# Designing a minibinder against a head-tail adaptor protein

A proline sits in a loop of this target, a head-tail adaptor protein from Actinomycetes, beside strands that carry arginines and histidines. Our starting design, a 75-residue minibinder, meets this surface mainly through its fourth helix and its loops. Nothing here is measured in the lab: both structures and outcomes are computational predictions.

Target sequence: MDSLVVLRPRMTVDRYSSVEKPDWTLPPERITVPFLVSVQPLSSSEDGPERPAVTTTWRLLTPPGRDLDLRSVDRVEVNGEMTMSVVGDVARYRAGAPGRVHHVRAALERVAG

Starting binder: SNEFEGKTLEEAFQIIIDRILAYSPEQKAKLAEKLPAFAGDDDYLRAMRNMPPMPEDEGRELAKMMAEILDEIEQ

Predicted starting complex, target first:
């Protein structure tokens, strides 16, 4: 399992649209996740030395019983080495007990350079 | 290299449940420390019985994560 830091961007208001947008030119909030997670490739075909790596996607899973406040705008730092962006929506799966989250799932991709 | 290879998702979760049910009070205390949401015996069983539908590879990965946590407790 992998260590995780959530990188929460500061939001700034676009003067013309009045819409809040993430501003990655500002230092993000770093939120250390106090438990390990699973981050594994989603693709069944592995990158070979002859394949481009530009489209590789990973899956983040929390352990059973662990909630994670992860948002679509966030990035994550995995094992202190690799920075990834959340792709699409973050899914929360509920356990049958009231208010209990079973686990959280998100898709990740490397930050484009 | 997955101990759950060739098993259904229900079989994999049942293996995890059976390991926990066999735990000593000391091992159950360690489990509660690592996974506070499952501190009582009934809490984990209730959660597993009410698991939402999910892709099989996701469920197998969850079972694998649980097995790794249980392996640490059993050492």

Each design mutates the best binder so far, the incumbent, and is compared with it. Residues belong to the binder unless they are identified as the target's.

1. Against the starting binder, E to D at position 58 likely wins on binding. In helix 4, E58 rests on target L61, hydrogen-bonds to target H103 and forms a salt bridge with target R105. D58 gives up the hydrogen bond but pairs with both target R59 and R105, taking over the former from D57. The shorter side chain seems to place its charge better between the arginines. D58 is carried forward.

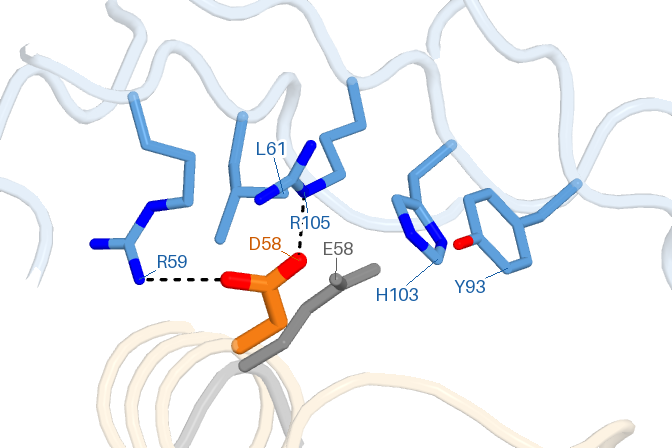
E to D at position 58, with the old side chain gray, the new one orange, and target R59, L61, H103 and R105 blue. These views use one predicted model apiece and draw its polar contacts as dashes; the discussion ignores those that don't recur across predictions.

2. The predicted affinity with L to Q at position 62 trails the incumbent's by a wide margin. L62, in helix 4, nestles against target L61, P64 and H103. With glutamine, the binder adopts a different pose in which Q62 meets target H102 instead. A polar amide probably suits this largely nonpolar patch poorly, and leucine stays.

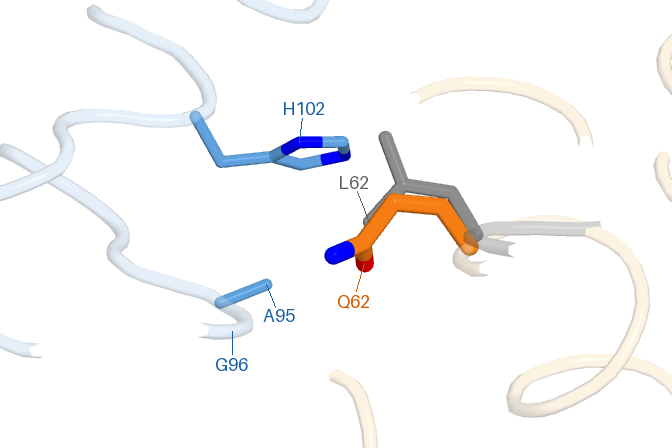
L to Q at position 62 near target A95, G96 and H102, with the old binder laid onto the new pose.

3. Were the binder to take on M to D at position 51 and D to E at position 58, the expected result would be a large loss of binding. Loop residue 51 trades packing against target H102 for a hydrogen bond to it. E58 recovers its bond to target H103 but loses the salt bridge to target R59. Either mutation could be costly, and neither is kept.

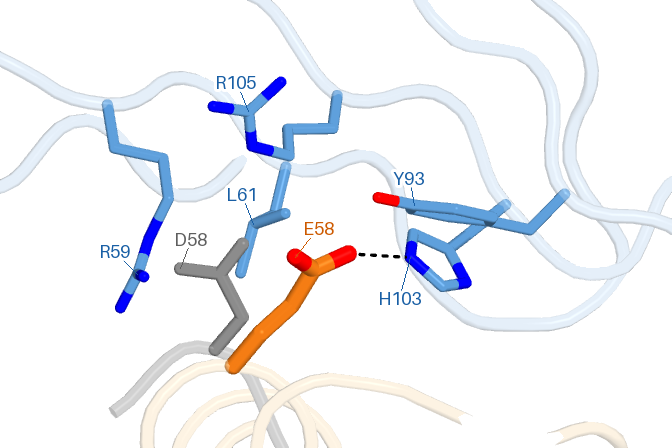
D to E at position 58, with target R59, L61, H103 and R105.

4. When L to K at position 35 and E to R at position 61 enter the incumbent, predicted binding declines sharply. Loop residue L35 only grazes target P64, while E61, in helix 4, hydrogen-bonds to target S38 and lies against target R59 and L61. The mutant cannot be placed reliably, so its contacts are unknown. Repulsion between R61 and target R59 is one plausible cause.

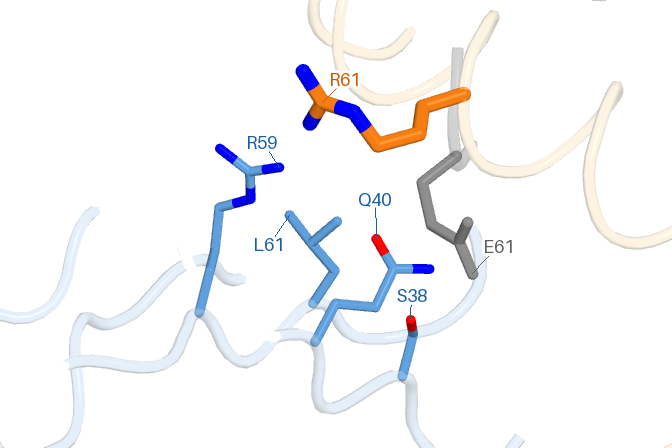
E to R at position 61, with target S38, Q40, R59 and L61.

5. Relative to the incumbent, D to E at position 58 with K to R at position 64 weakens the modelled association. K64, in helix 4, has no stable partner, and R64 merely brushes target M1 and Q40. E58 again cedes the salt bridge with target R59 to D57, making it the likelier cause.

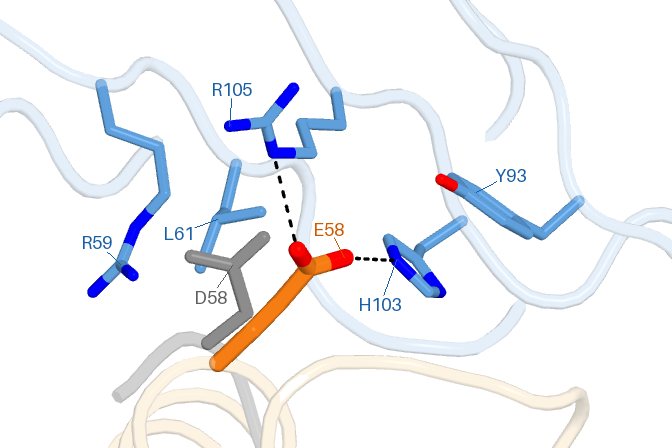
D to E at position 58, beside target R59, Y93, H103 and R105.

6. Against the incumbent, K to M at position 34 with F to Y at position 38 likely wins on binding. Loop residue Y38 keeps the ring contact with target P64 and adds packing and a hydrogen bond with target H102, a natural use for tyrosine's hydroxyl. Position 34, in helix 2, makes no lasting contact either way. The contacts point to Y38, but the mutations are not tested separately. Both are carried forward.

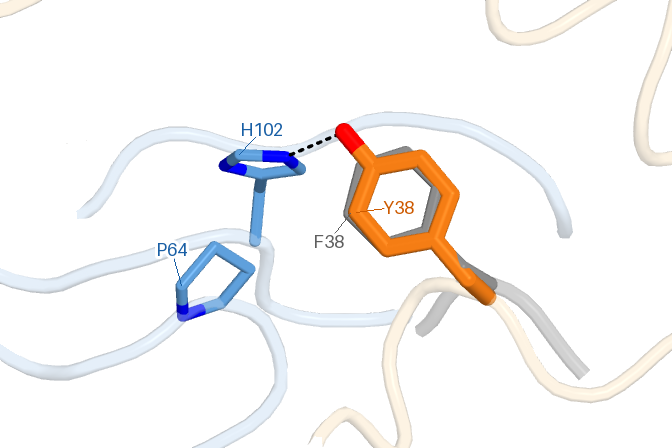
F to Y at position 38, with target P64 and H102.

7. The computed affinity with L to S at position 35 and E to R at position 61 falls far below the incumbent's. Once more, no trustworthy pose emerges. Serine would offer less surface to target P64 than leucine does, and arginine would put positive charge beside target R59. R61 is common to both unplaceable designs, though each also makes position 35 polar.

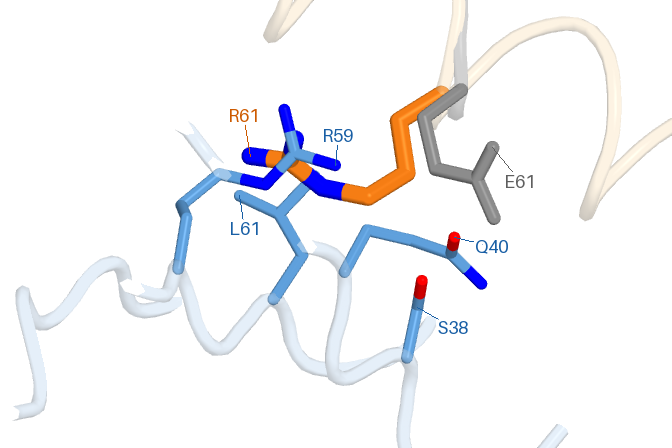
E to R at position 61 near target S38, Q40, R59 and L61, with the variant laid onto the earlier pose.

8. Were the binder to adopt L to M at position 35 and D to E at position 58, the predicted result would be a loss of binding. M35 touches target P64 just as leucine does. E58 keeps the salt bridge to target R105 and gains a hydrogen bond to target Y93, but only packs against target R59. Nearby, E61 loses its hydrogen bond to target S38.

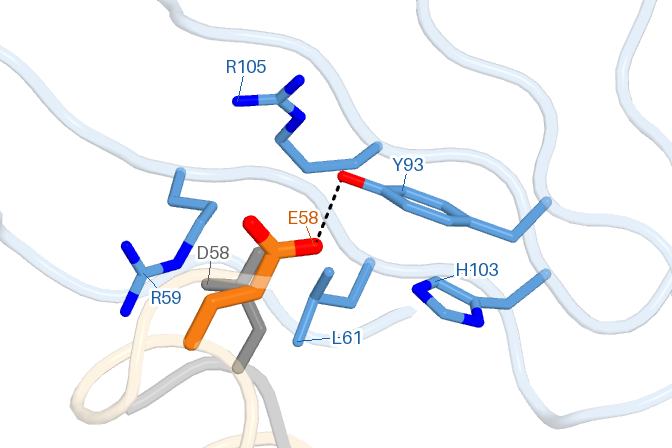
D to E at position 58, among target R59, L61, Y93 and R105.

9. When L to M at position 35 is introduced alone, predicted binding holds about steady. Both nonpolar side chains lean on target P64, and the incumbent stays. This implicates E58 in the previous design's loss, in agreement with the first design.

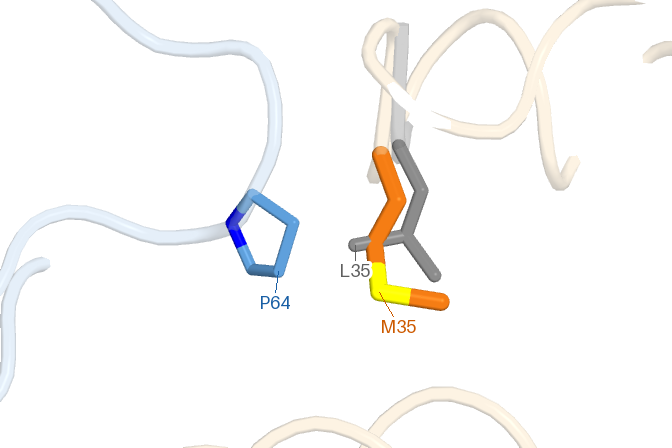
L to M at position 35, with target P64.

10. Relative to the incumbent, M to T at position 51 with P to M at position 53 greatly weakens the computed association. The short T51 no longer holds on to target H102, while position 53, in the same loop, only skims target Y93 before and after. As in design 3, losing methionine's packing may matter, although removing proline could also loosen the loop.

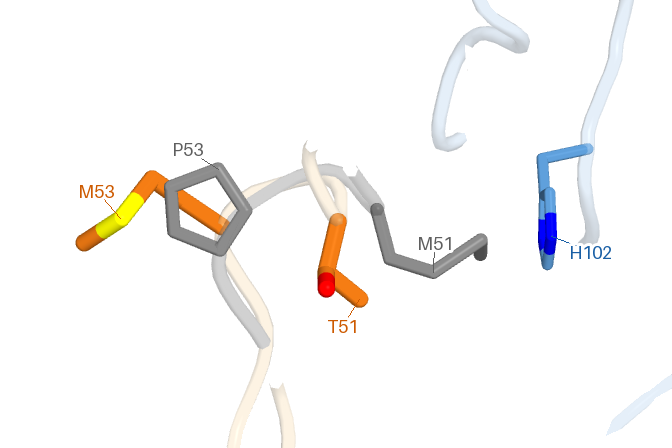
M to T at position 51 and P to M at position 53, with target H102.

11. Against the incumbent, L to M at position 35 with D to N at position 42 likely wins on binding. The pose shifts, and M35 moves from target P64 to target P63 and R66. Where loop residue D42 has no regular contact, N42 lies against target G65. Backbone hydrogen bonds now link M35, P36 and N42 to target R66, and D41 to target R100, while A37 leaves target P64 and H102. Since M35 alone ties, N42 appears to make the difference, perhaps in concert with it. Both are carried forward.

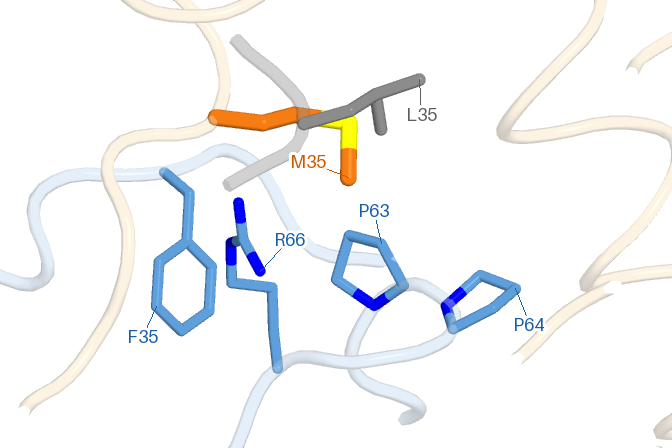
L to M at position 35 near target F35, P63, P64 and R66, with the old binder laid onto the new pose.

12. The predicted affinity with Y to W at position 44 and P to N at position 55 lags far behind the incumbent's. Y44, in helix 3, lightly touches target P64, G65 and R66, and W44 loses even that. Loop position 55 swaps a faint contact with target Y93 for one with target R105. These contacts explain little. The effect may be indirect, since M35 also lets go of target R66.

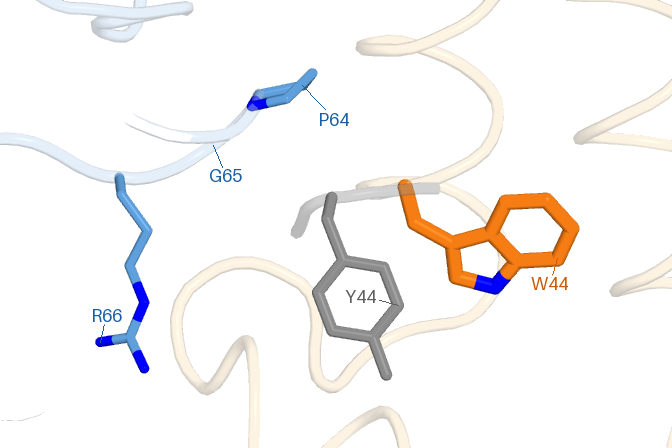
Y to W at position 44, with target P64, G65 and R66.

13. Were the binder to take on P to L at position 36 and E to I at position 61, a large loss of binding would be expected. In the loop, L36 lies against target P34 and F35 but lacks P36's backbone hydrogen bond to target R66. I61 still meets target R59 and L61, but its nonpolar side chain cannot hydrogen-bond to target S38. The backbone links at D41 and N42 also vanish, so lost polar contacts at either site may be responsible.

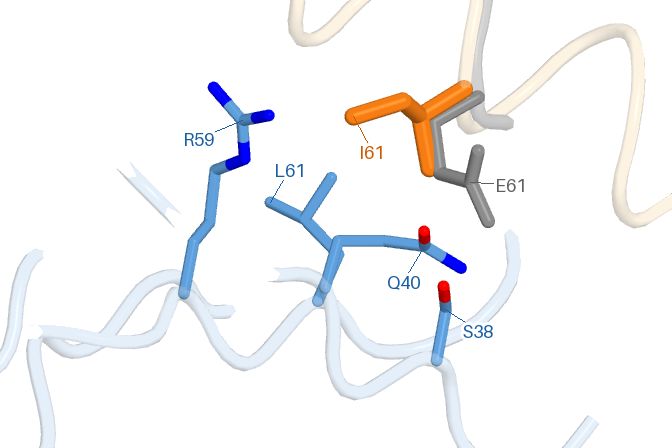
E to I at position 61, with target S38, Q40, R59 and L61.

14. When P to I at position 53 and E to Y at position 68 enter the incumbent, modelled binding drops steeply. Position 53 remains at the fringe of target Y93. In helix 4, Y68 still touches target M1 but loses glutamate's hydrogen bond to that residue's backbone. The pose shifts, taking M35 off target P63 and R66. The missing bond or a more flexible loop could be behind this.

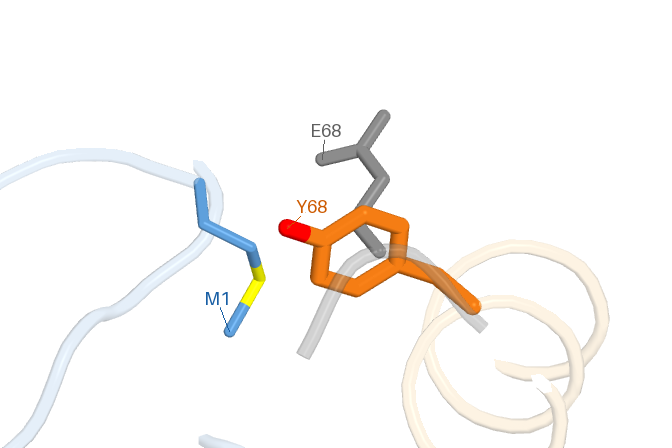
E to Y at position 68, with target M1.

15. Relative to the incumbent, P to Y at position 36 with M to V at position 65 severely weakens the predicted association. M65 stretches from helix 4 across target M1, V37, S38, L61, T62 and P63, whereas V65 reaches only target M1. Y36 settles on target P64, without proline's links to target P34 and R66. Valine probably leaves a gap, but the loop mutation may share the blame.

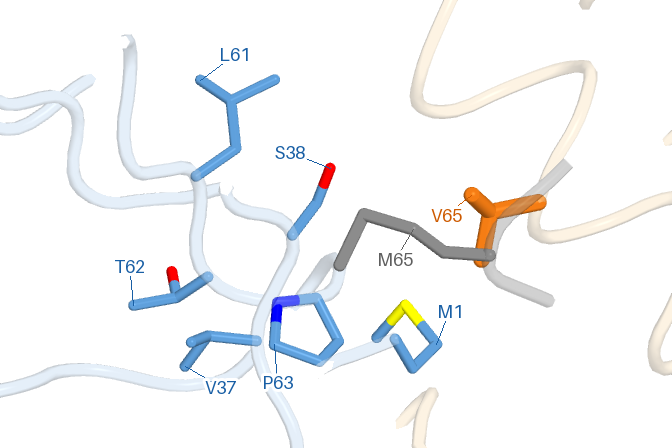
M to V at position 65, with target M1, V37, S38, L61, T62 and P63.

16. Against the incumbent, M to Q at position 35 likely loses heavily on binding. Q35 gives up methionine's packing and backbone hydrogen bond with target R66, and only glances off target M1, F35, L36 and P63. The backbone links at D41 and N42 go too. Glutamine is similar in length, which suggests that methionine's nonpolar character helps seat the whole loop.

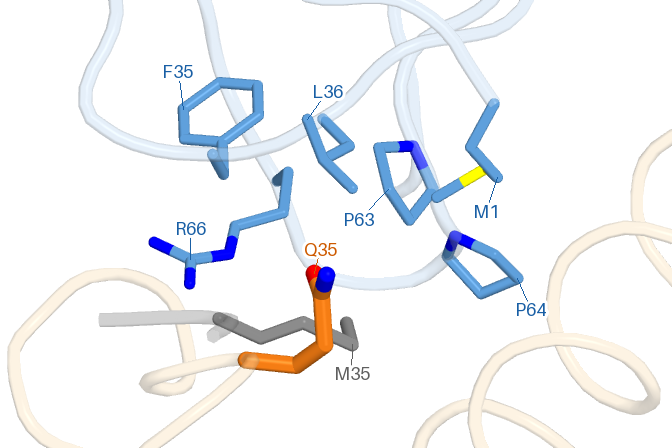
M to Q at position 35, with target M1, F35, L36, P63, P64 and R66.

The best binder overall is design 11, predicted to bind far better than the start, with a confidently modelled interface. Its new residues are M34, M35, Y38, N42 and D58.

Final binder: SNEFEGKTLEEAFQIIIDRILAYSPEQKAKLAEMMPAYAGDNDYLRAMRNMPPMPEDDGRELAKMMAEILDEIEQ

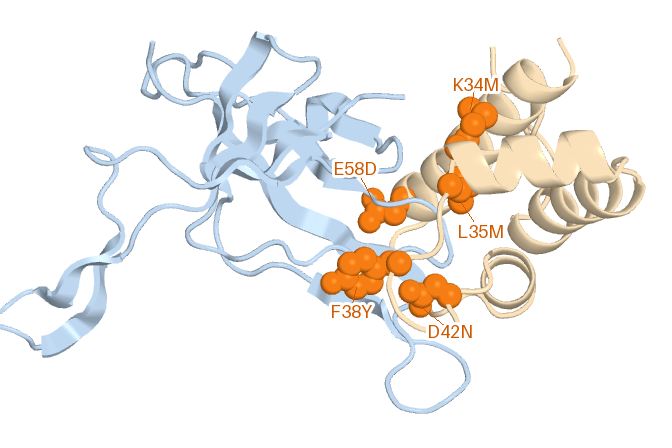
The final complex, with the target pale blue, the binder pale orange and the side chains that differ from the start as orange spheres.

So what does this target want? Along helix 4, the predictions favor aspartate over glutamate at position 58, pairing with target R59 and R105, and a nonpolar leucine at 62 against target L61, P64 and H103. They also support a long methionine at 65 and hydrogen-bonding glutamates at 61 and 68, although that evidence comes from paired mutations.

In the loops, the predictions favor a nonpolar residue at 35 together with asparagine at 42, an arrangement with backbone hydrogen bonds to target R66 and R100, and methionine at 51 against target H102. Y38 arrives with a predicted gain but is not a main contact in the final pose. Every design that replaces a proline at 36, 53 or 55 fares much worse, always alongside another mutation, so these are best kept. Above all, the predictions argue against polar side chains at 35 and 62 and, less certainly, against shorter ones at 51 and 65 or a positive charge at 61.